Client: The target is ribonuclease VapC from Actinomycetota: MIVVDASAIANMLVYADGRGRKARAIMGRDTEWAAPEHWKAEVFSVLRGLVLGGKLTHDHGAGALSRIPRLGVDHVSLDPLLPRMWQLRSAVSGYHAAYVALAEARDLTLVTADARLARAAARYCRIELAS

The starting design is an 82-residue minibinder: MYVEFEVKNLSKKTIKEIAKALDEFAEKNNILILVYFADGMISDGASDDGVSGDYDSVEIWVPESYVEEVKKIVEEAIKKYN

Computed backbone of the complex, before any changes:
């Protein structure tokens, strides 16, 4: 089982190039995926940003969004994570703190395409960079 | 476990029909199948306005247990539309 963040999921869904192939290779090797309960909203936000930023067409973004219900990600309540997220507030940005807290609590590798998160989180949990 | 494989020498029409057939198969089986062109299009849309450039192949990412059924669907689409 691995914890997958929104950047890894978005790259896996939308990119045909090396960014997407790397995310798919990592996630396809271990298909038991976990994320905090708000993970769908975060993937939506990433896709929206790519579309509005001109990196993704409207139709490609809508296509990626339509795949989210079929991913089968095991979502985790924030409630038990909130105390640890608060302790991490100075080291890790708010949305990312949930993923780090989850990975730490379950002794799981965090898969991310975000190099800043990877650097910030490396002292708290195992990291696999999907970019 | 997922595997990824490439299918070459396809017309744009055949690519669209493959993407459509695999999306229908994935929905019926409640599984994830991703189909990519050079522009990173996923299989859900079969949208013409999201496909650009001059290419003749797709990459398919599929659960290992469905690979043979998916290859059969692809070969049937090639025979019919390519």
């Amino acid at each position: 089982m691995i914890v997958v963040d929104a950047s890894a999921i978005a790259n896996m869904l939308v990119y045909a190039d090396g960014r997407g192939r790397k995310a798919r290779a990592i996630m396809g090797r271990d298909t038991e995926w976990a994320a905090p309960e708000h993970w769908k909203a975060e993937v939506f936000s990433v896709l929206r940003g790519l579309v509005l930023g001109g990196k993704l067409t409207h139709d490609h973004g809508a296509g990626a969004l339509s795949r989210i219900p079929r991913l089968g990600v095991d979502h985790v309540s924030l409630d038990p994570l909130l105390p640890r997220m608060w302790q991490l507030r100075s080291a890790v940005s708010g949305y990312h703190a949930a993923y780090v807290a989850l990975a730490e609590a379950r002794d799981l590798t965090l898969v991310t395409a975000d190099a800043r998160l990877a650097r910030a989180a490396a002292r708290y949990c195992r990291i696999e960079l999907a970019s | 476990m997922y595997v990824e494989f490439e299918v070459k020498n396809l017309s744009k029409k055949t690519i669209k029909e493959i993407a459509k057939a695999l999306d229908e198969f994935a929905e019926k089986n409640n599984i994830l199948i991703l189909v990519y062109f050079a522009d990173g299009m996923i299989s859900d849309g079969a949208s013409d306005d999201g496909v650009s450039g001059d290419y003749d192949s797709v990459e398919i990412w599929v659960p290992e247990s469905y690979v043979e059924e998916v290859k059969k669907i692809v070969e049937e689409a090639i025979k019919k539309y390519n």

Where do they meet?

Consultant: The binder's Tyr2, Leu32, Leu34, Tyr36 and Trp61 cover a largely hydrophobic target surface that includes Met12, Leu13, Ala16, Trp33 and Leu71. Binder Asp23 and Glu59 form salt bridges with target Arg67 and Arg21. All structures and outcomes here are computed, with no experimental measurement behind them.

Client: Which binds more tightly, Tyr36Glu/Ala38Val or the starting design?

Consultant: The starting design, by prediction. On the binder's second strand, Tyr36 lies against target Ala16 and hydrogen-bonds to Arg24, while loop residue Ala38 has no steady partner. The candidate cannot be placed reliably, perhaps because the ring is gone.

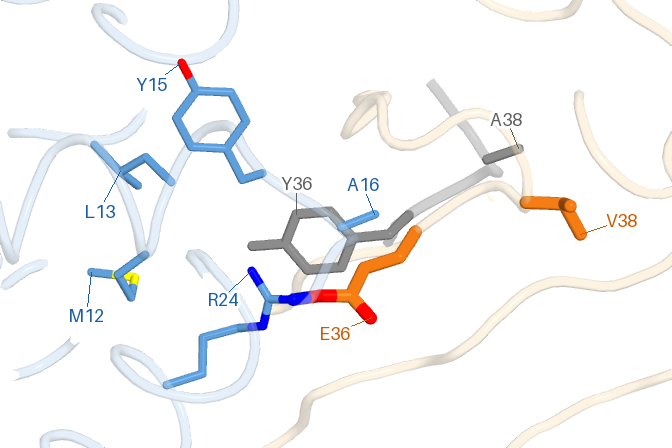
Tyr36Glu/Ala38Val near target Ala16 and Arg24, with old side chains gray, new ones orange and target residues blue. Each close-up shows one of several predicted models, with close polar atoms joined by dashes; only those that persist from model to model count as bonds in the text.

Client: Does Leu32Glu/Asp49Ile retain, exceed or fall short of the starting design's binding?

Consultant: It is predicted to fall far short, with no dependable binding arrangement. Both changes are in loops. Replacing Asp49 removes a like charge near target Asp59, but Leu32 rests against target Arg67 and Leu71, where burying a carboxylate is probably costly.

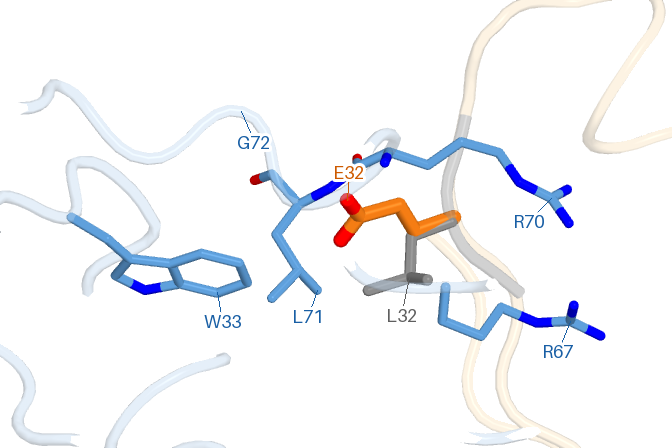
Leu32Glu laid onto the earlier pose, near target Arg67 and Leu71.

Client: Can Asn30Trp out-bind the starting design?

Consultant: Yes, in the predictions it can. Loop residue Asn30 only grazes target Arg70, whereas tryptophan lies against both Pro69 and Arg70. Its broad ring plausibly suits proline and arginine's long side chain. This becomes the best design so far.

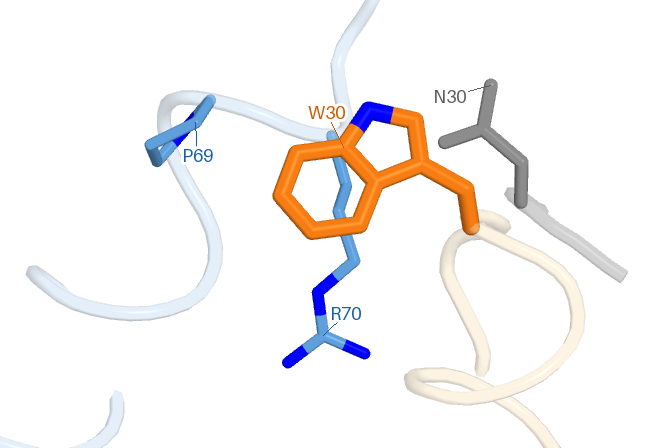
Asn30Trp beside target Pro69 and Arg70.

Client: Tell me whether Met1Asp/Tyr36Glu affects binding.

Consultant: It seems to: predicted binding weakens. Binder position 1 stays marginal. Glu36 keeps target Ala16 and forms a salt bridge with Arg24, while binder Leu34 trades target Leu13 for Arg67. A charge pair may be a poor substitute for aromatic packing, though Tyr36Glu is not isolated.

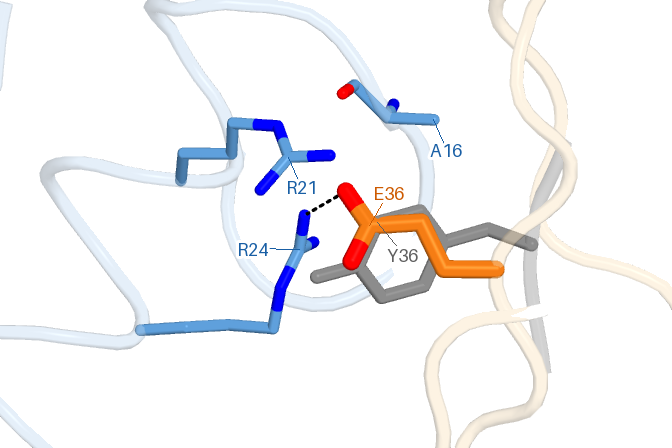
Tyr36Glu with target Ala16, Arg21 and Arg24.

Client: Does Ala26Lys/Leu34Met lose or gain affinity relative to the best design so far?

Consultant: It loses predicted affinity. In the binder's first helix, Lys26 brings positive charge near target Arg67, and Asp23 loses its bridge there, although Glu27 gains one to target Arg70. On the second strand, Met34 contacts target Leu13 and Arg67 instead of Met12 and Leu13. Either change could be responsible.

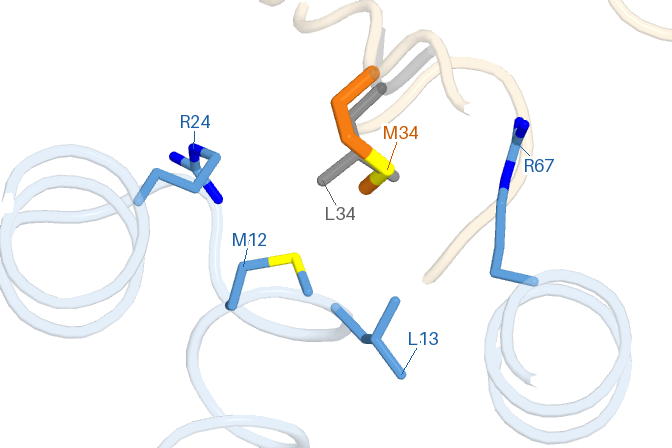
Leu34Met among target Met12, Leu13 and Arg67.

Client: Would Glu4Arg/Asp23Thr bind less well?

Consultant: Yes, far less well by prediction, with no trustworthy placement. Thr23 cannot form Asp23's salt bridge to target Arg67, and first-strand Arg4 puts positive charge where glutamate skirts target Arg21 and Arg24. Both plausibly suit this arginine-rich surface poorly.

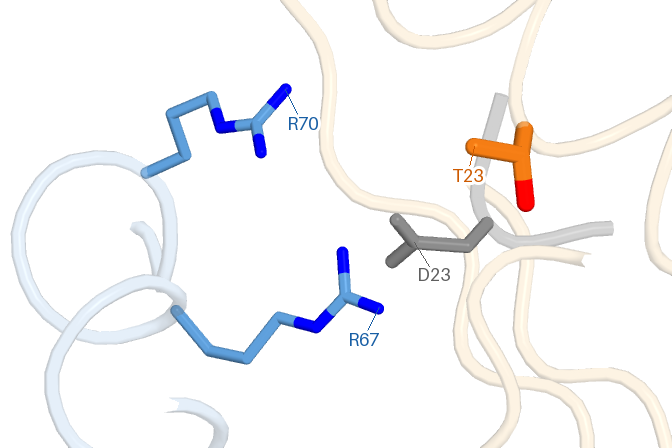
Asp23Thr near target Arg67 and Arg70.

Client: Compare Leu34Trp/Met41Ser with the best design so far: which binds more tightly?

Consultant: The existing design, by a wide predicted margin; the candidate finds no convincing fit. Tryptophan may overcrowd Leu34's place against target Met12 and Leu13, while serine may be too short to replace loop residue Met41 against target His60.

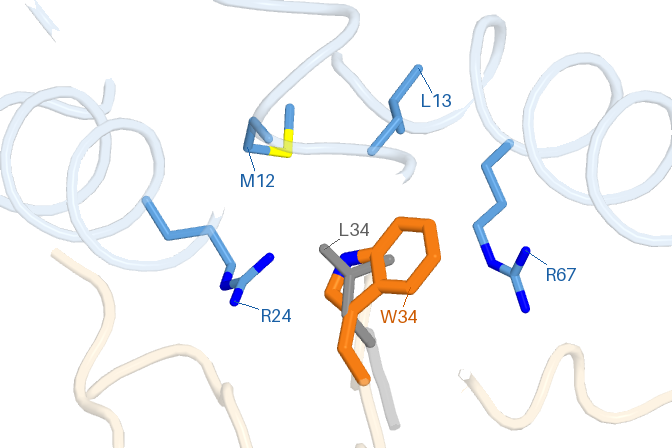
Leu34Trp beside target Met12 and Leu13.

Client: Does Glu59Tyr/Trp61Asp match, exceed or fall short of that design?

Consultant: Its modelled binding falls far short, and its position is uncertain. The third strand gives up both Glu59's bridge to target Arg21 and Trp61's packing against target Met12, Arg24, Gly28 and Trp33. A small, charged aspartate is unlikely to fill that space.

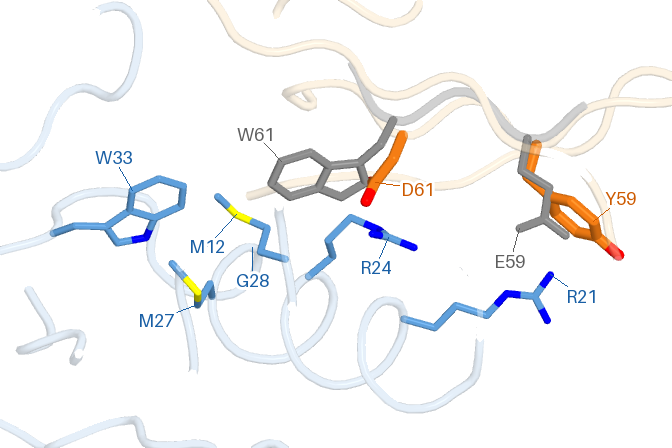
Glu59Tyr/Trp61Asp with target Met12, Arg21 and Trp33.

Client: Can Gly40Lys/Trp61Thr out-bind the best design so far?

Consultant: No, it is predicted to fall far short, without settling into a reliable pose. Loop residue Gly40 only brushes target residues Val14 to Asp17. Losing Trp61's large ring is again a likely cause, but the lysine may contribute.

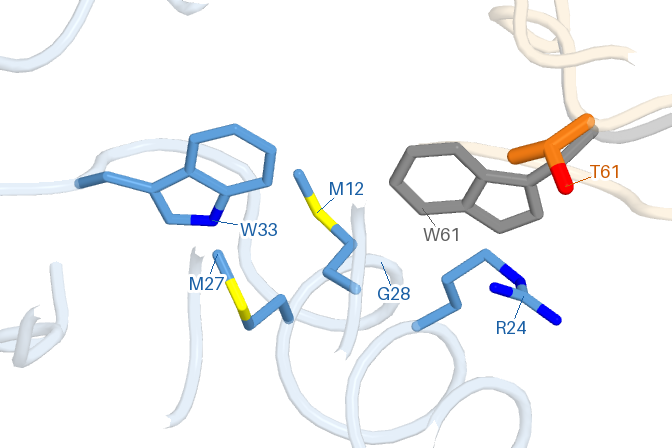
Trp61Thr near target Met12, Gly28 and Trp33.

Client: Does Met1Leu affect binding?

Consultant: It doesn't appear to in the predictions. The binder's terminal methionine skims target Gly28, Arg29 and Thr31. Leucine sits more firmly against Arg29 without evident benefit, and is not kept.

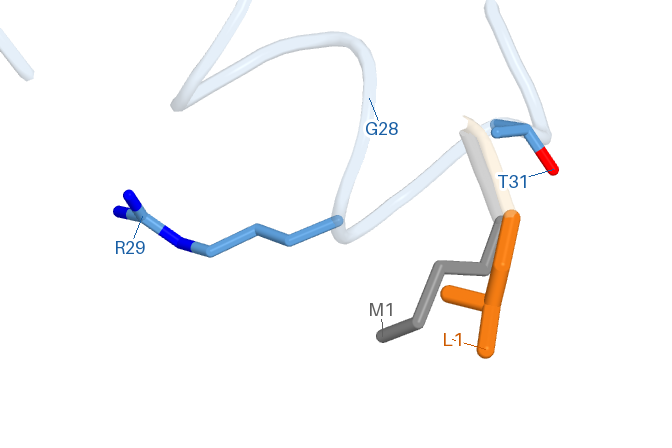
Met1Leu beside target Gly28, Arg29 and Thr31.

Client: Does Ala38Pro/Ser43Leu lose or gain affinity?

Consultant: It gains predicted affinity, and both loop changes carry forward. Pro38 comes just within reach of target Arg21, and position 43 goes from a glancing contact to a backbone hydrogen bond with target Arg67. Binder Leu34 also shifts from target Leu13 to Arg67. The benefit may come from loop shape, since neither new side chain makes much contact.

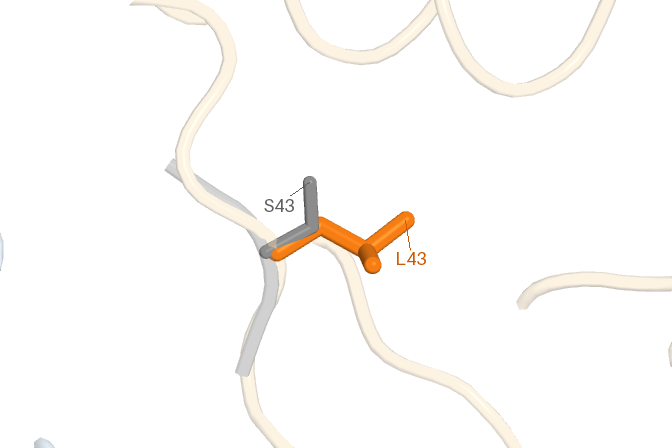
Ser43Leu, with no target residue close enough to draw.

Client: Would Met1His/Trp30Ala bind less well than this new design?

Consultant: Yes, it is expected to bind far less well. His1 gains a hydrogen bond to target Arg29's backbone, but Ala30 gives up the packing against target Pro69 and Arg70, and binder Tyr2 loses target Trp33. The lost aromatic contacts may together outweigh the new bond.

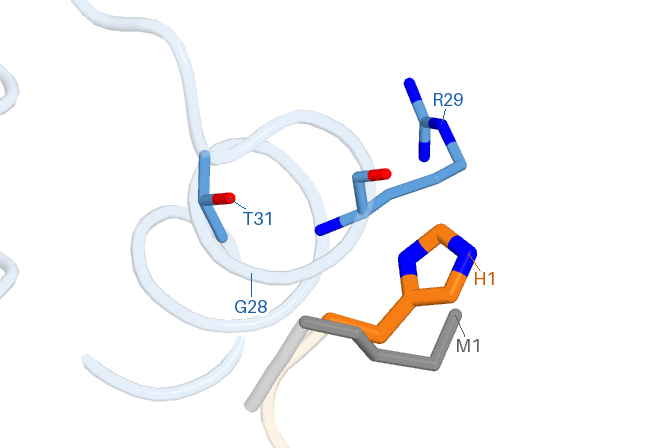
Met1His with target Gly28, Arg29 and Thr31.

Client: Which binds more tightly, Ile31Ser/Asp39Leu or the best design so far?

Consultant: The latter, as modelled. Both loop positions have little target contact before or after, so the effect looks indirect. Binder Leu32 and Ile42 lose target Met12 and Val14 respectively, although Leu34 regains target Leu13 and Glu4 switches from target Arg21 to Arg24.

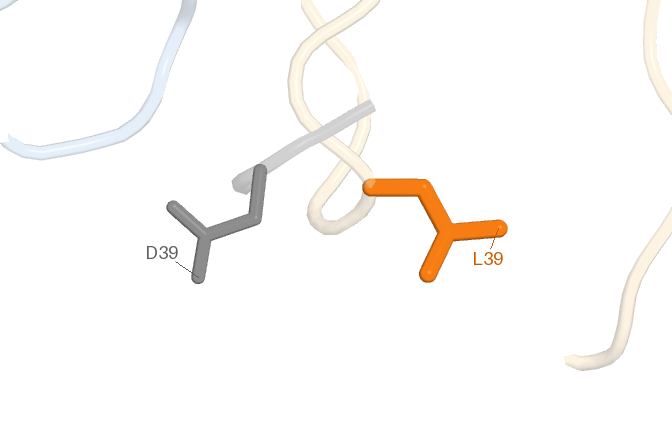
Asp39Leu, with the old binder laid onto the new pose and no target residue close enough to draw.

Client: Does Tyr2Asn/Trp61Glu retain, exceed or fall short of the current binding?

Consultant: It falls far short in the predictions, with no credible docking. First-strand Tyr2 shares a backbone hydrogen bond with target Gly28 and, like Trp61, leans against target Gly28 and Trp33. Two smaller polar side chains probably leave that patch uncovered.

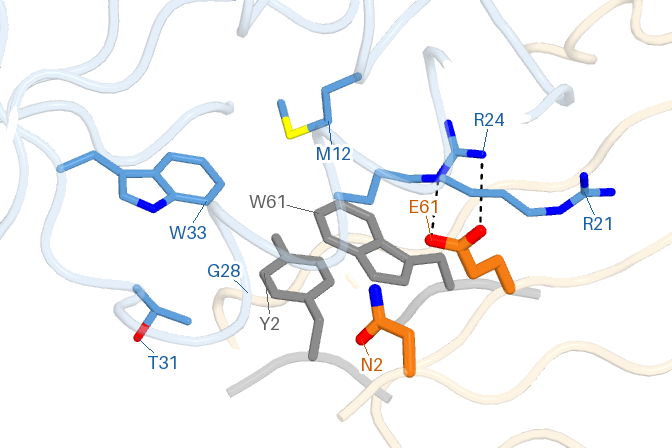
Tyr2Asn/Trp61Glu near target Met12, Gly28 and Trp33.

Client: Can Phe37Pro/Asp49Glu out-bind the best design so far?

Consultant: Yes, by a large predicted margin, and both changes are kept. Pro37 nestles against target Ala16, which phenylalanine hardly reaches. Further along that loop, Pro38 gains a backbone hydrogen bond to target Arg21, and Met41 adds target Val14 and Tyr15. Glu49 remains a like charge near target Asp59, so proline shaping the loop is the likelier, though unproven, explanation.

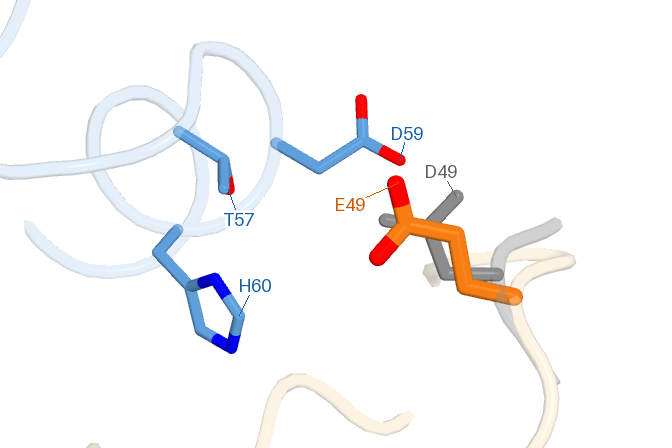
Asp49Glu near target Thr57, Asp59 and His60.

Client: Tell me whether Trp30Asn/Glu59Asn affects binding.

Consultant: Predicted binding stays about the same, so neither is adopted. The binder loses Trp30's packing against target Pro69 and Arg70, plus the Glu59 bridge and Pro38 hydrogen bond to target Arg21. These contacts don't explain the tie.

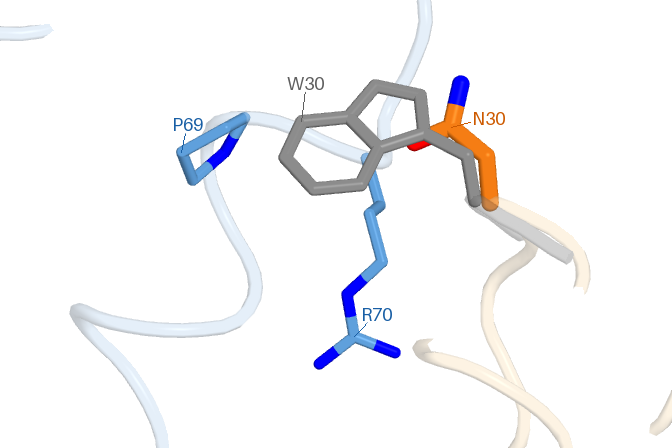
Trp30Asn beside target Pro69 and Arg70.

Client: Does Met1Gln/Asp44Ala lose or gain affinity?

Consultant: Neither, as computed, and the design stays unchanged. Gln1 loses a backbone hydrogen bond to target Thr31. Loop position 44, previously peripheral, now meets target His60 and bonds through its backbone to Arg67, while binder Asp23 adds a bridge to target Arg70. These differences may be minor or may cancel.

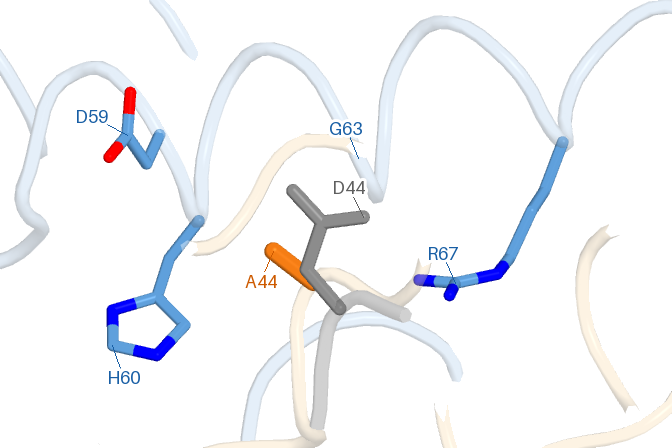
Asp44Ala with target His60, Gly63 and Arg67.

Client: Would Met41Lys/Asp44Phe bind less well?

Consultant: Yes, by prediction. Lys41 keeps methionine's target partners, Val14, Tyr15, Leu56 and His60, and Phe44 spreads along the target helix from His60 to Arg67. However, binder Leu34 and Leu43 lose their hold on Arg67. That, or placing a charge among hydrophobic neighbors, may outweigh the added contact.

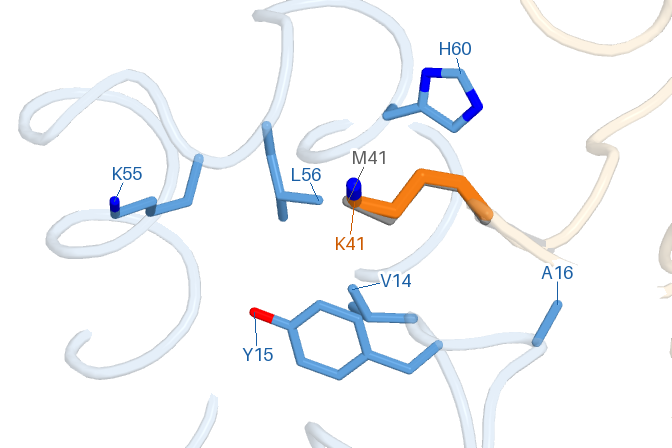
Met41Lys among target Val14, Tyr15, Leu56 and His60.

Client: Compare Gly40Trp with the best design so far: which binds more tightly?

Consultant: The existing design is predicted to bind far more tightly. Its Gly40 makes a backbone-to-backbone hydrogen bond with target Ala16. With tryptophan the pose shifts, putting that residue against target His60, Gly63, Ala64 and Arg67, and binder Glu4 and Pro38 lose target Arg21. The loop's fit probably depends on glycine's small size or backbone freedom.

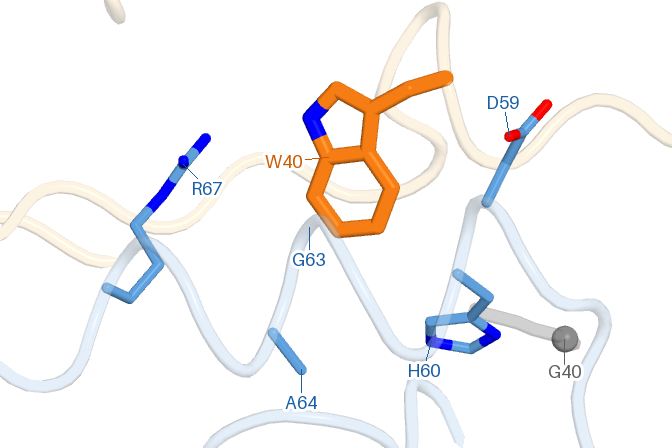
Gly40Trp near target His60, Ala64 and Arg67, with the old binder laid onto the new pose.

Client: Which design is best overall?

Consultant: The one carrying Asn30Trp/Phe37Pro/Ala38Pro/Ser43Leu/Asp49Glu, which has a confidently modelled interface and far better predicted binding than the start: MYVEFEVKNLSKKTIKEIAKALDEFAEKNWILILVYPPDGMILDGASDEGVSGDYDSVEIWVPESYVEEVKKIVEEAIKKYN

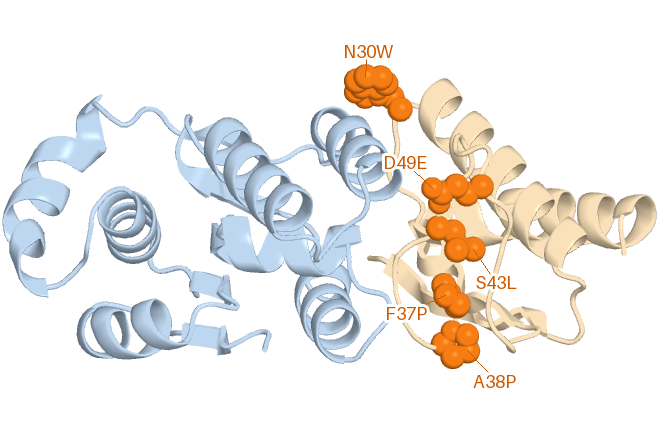
The whole final complex, with the target pale blue, the binder pale orange and side chains that differ from the start as orange spheres.

Client: What does this target want from a binder?

Consultant: The predictions favor aromatics at binder positions 2 and 61 around target Gly28 and Trp33, tyrosine at 36 against target Ala16 and Arg24, and leucines at 32 and 34 over target Met12. They favor acids at 4 and 23 facing target Arg21 and Arg67. Along target Val14 to Ala16, the preferred loop has prolines at 37 and 38, glycine at 40 and hydrophobic residues at 41 and 42. Binder Trp30 helps early, but later can be replaced together with Glu59 at little predicted cost.

They disfavor bulk at 40 and, judging from paired changes, positive charge near the target's arginines, charge in hydrophobic contacts and small polar replacements for Trp61. Added contacts alone do not guarantee better predicted binding.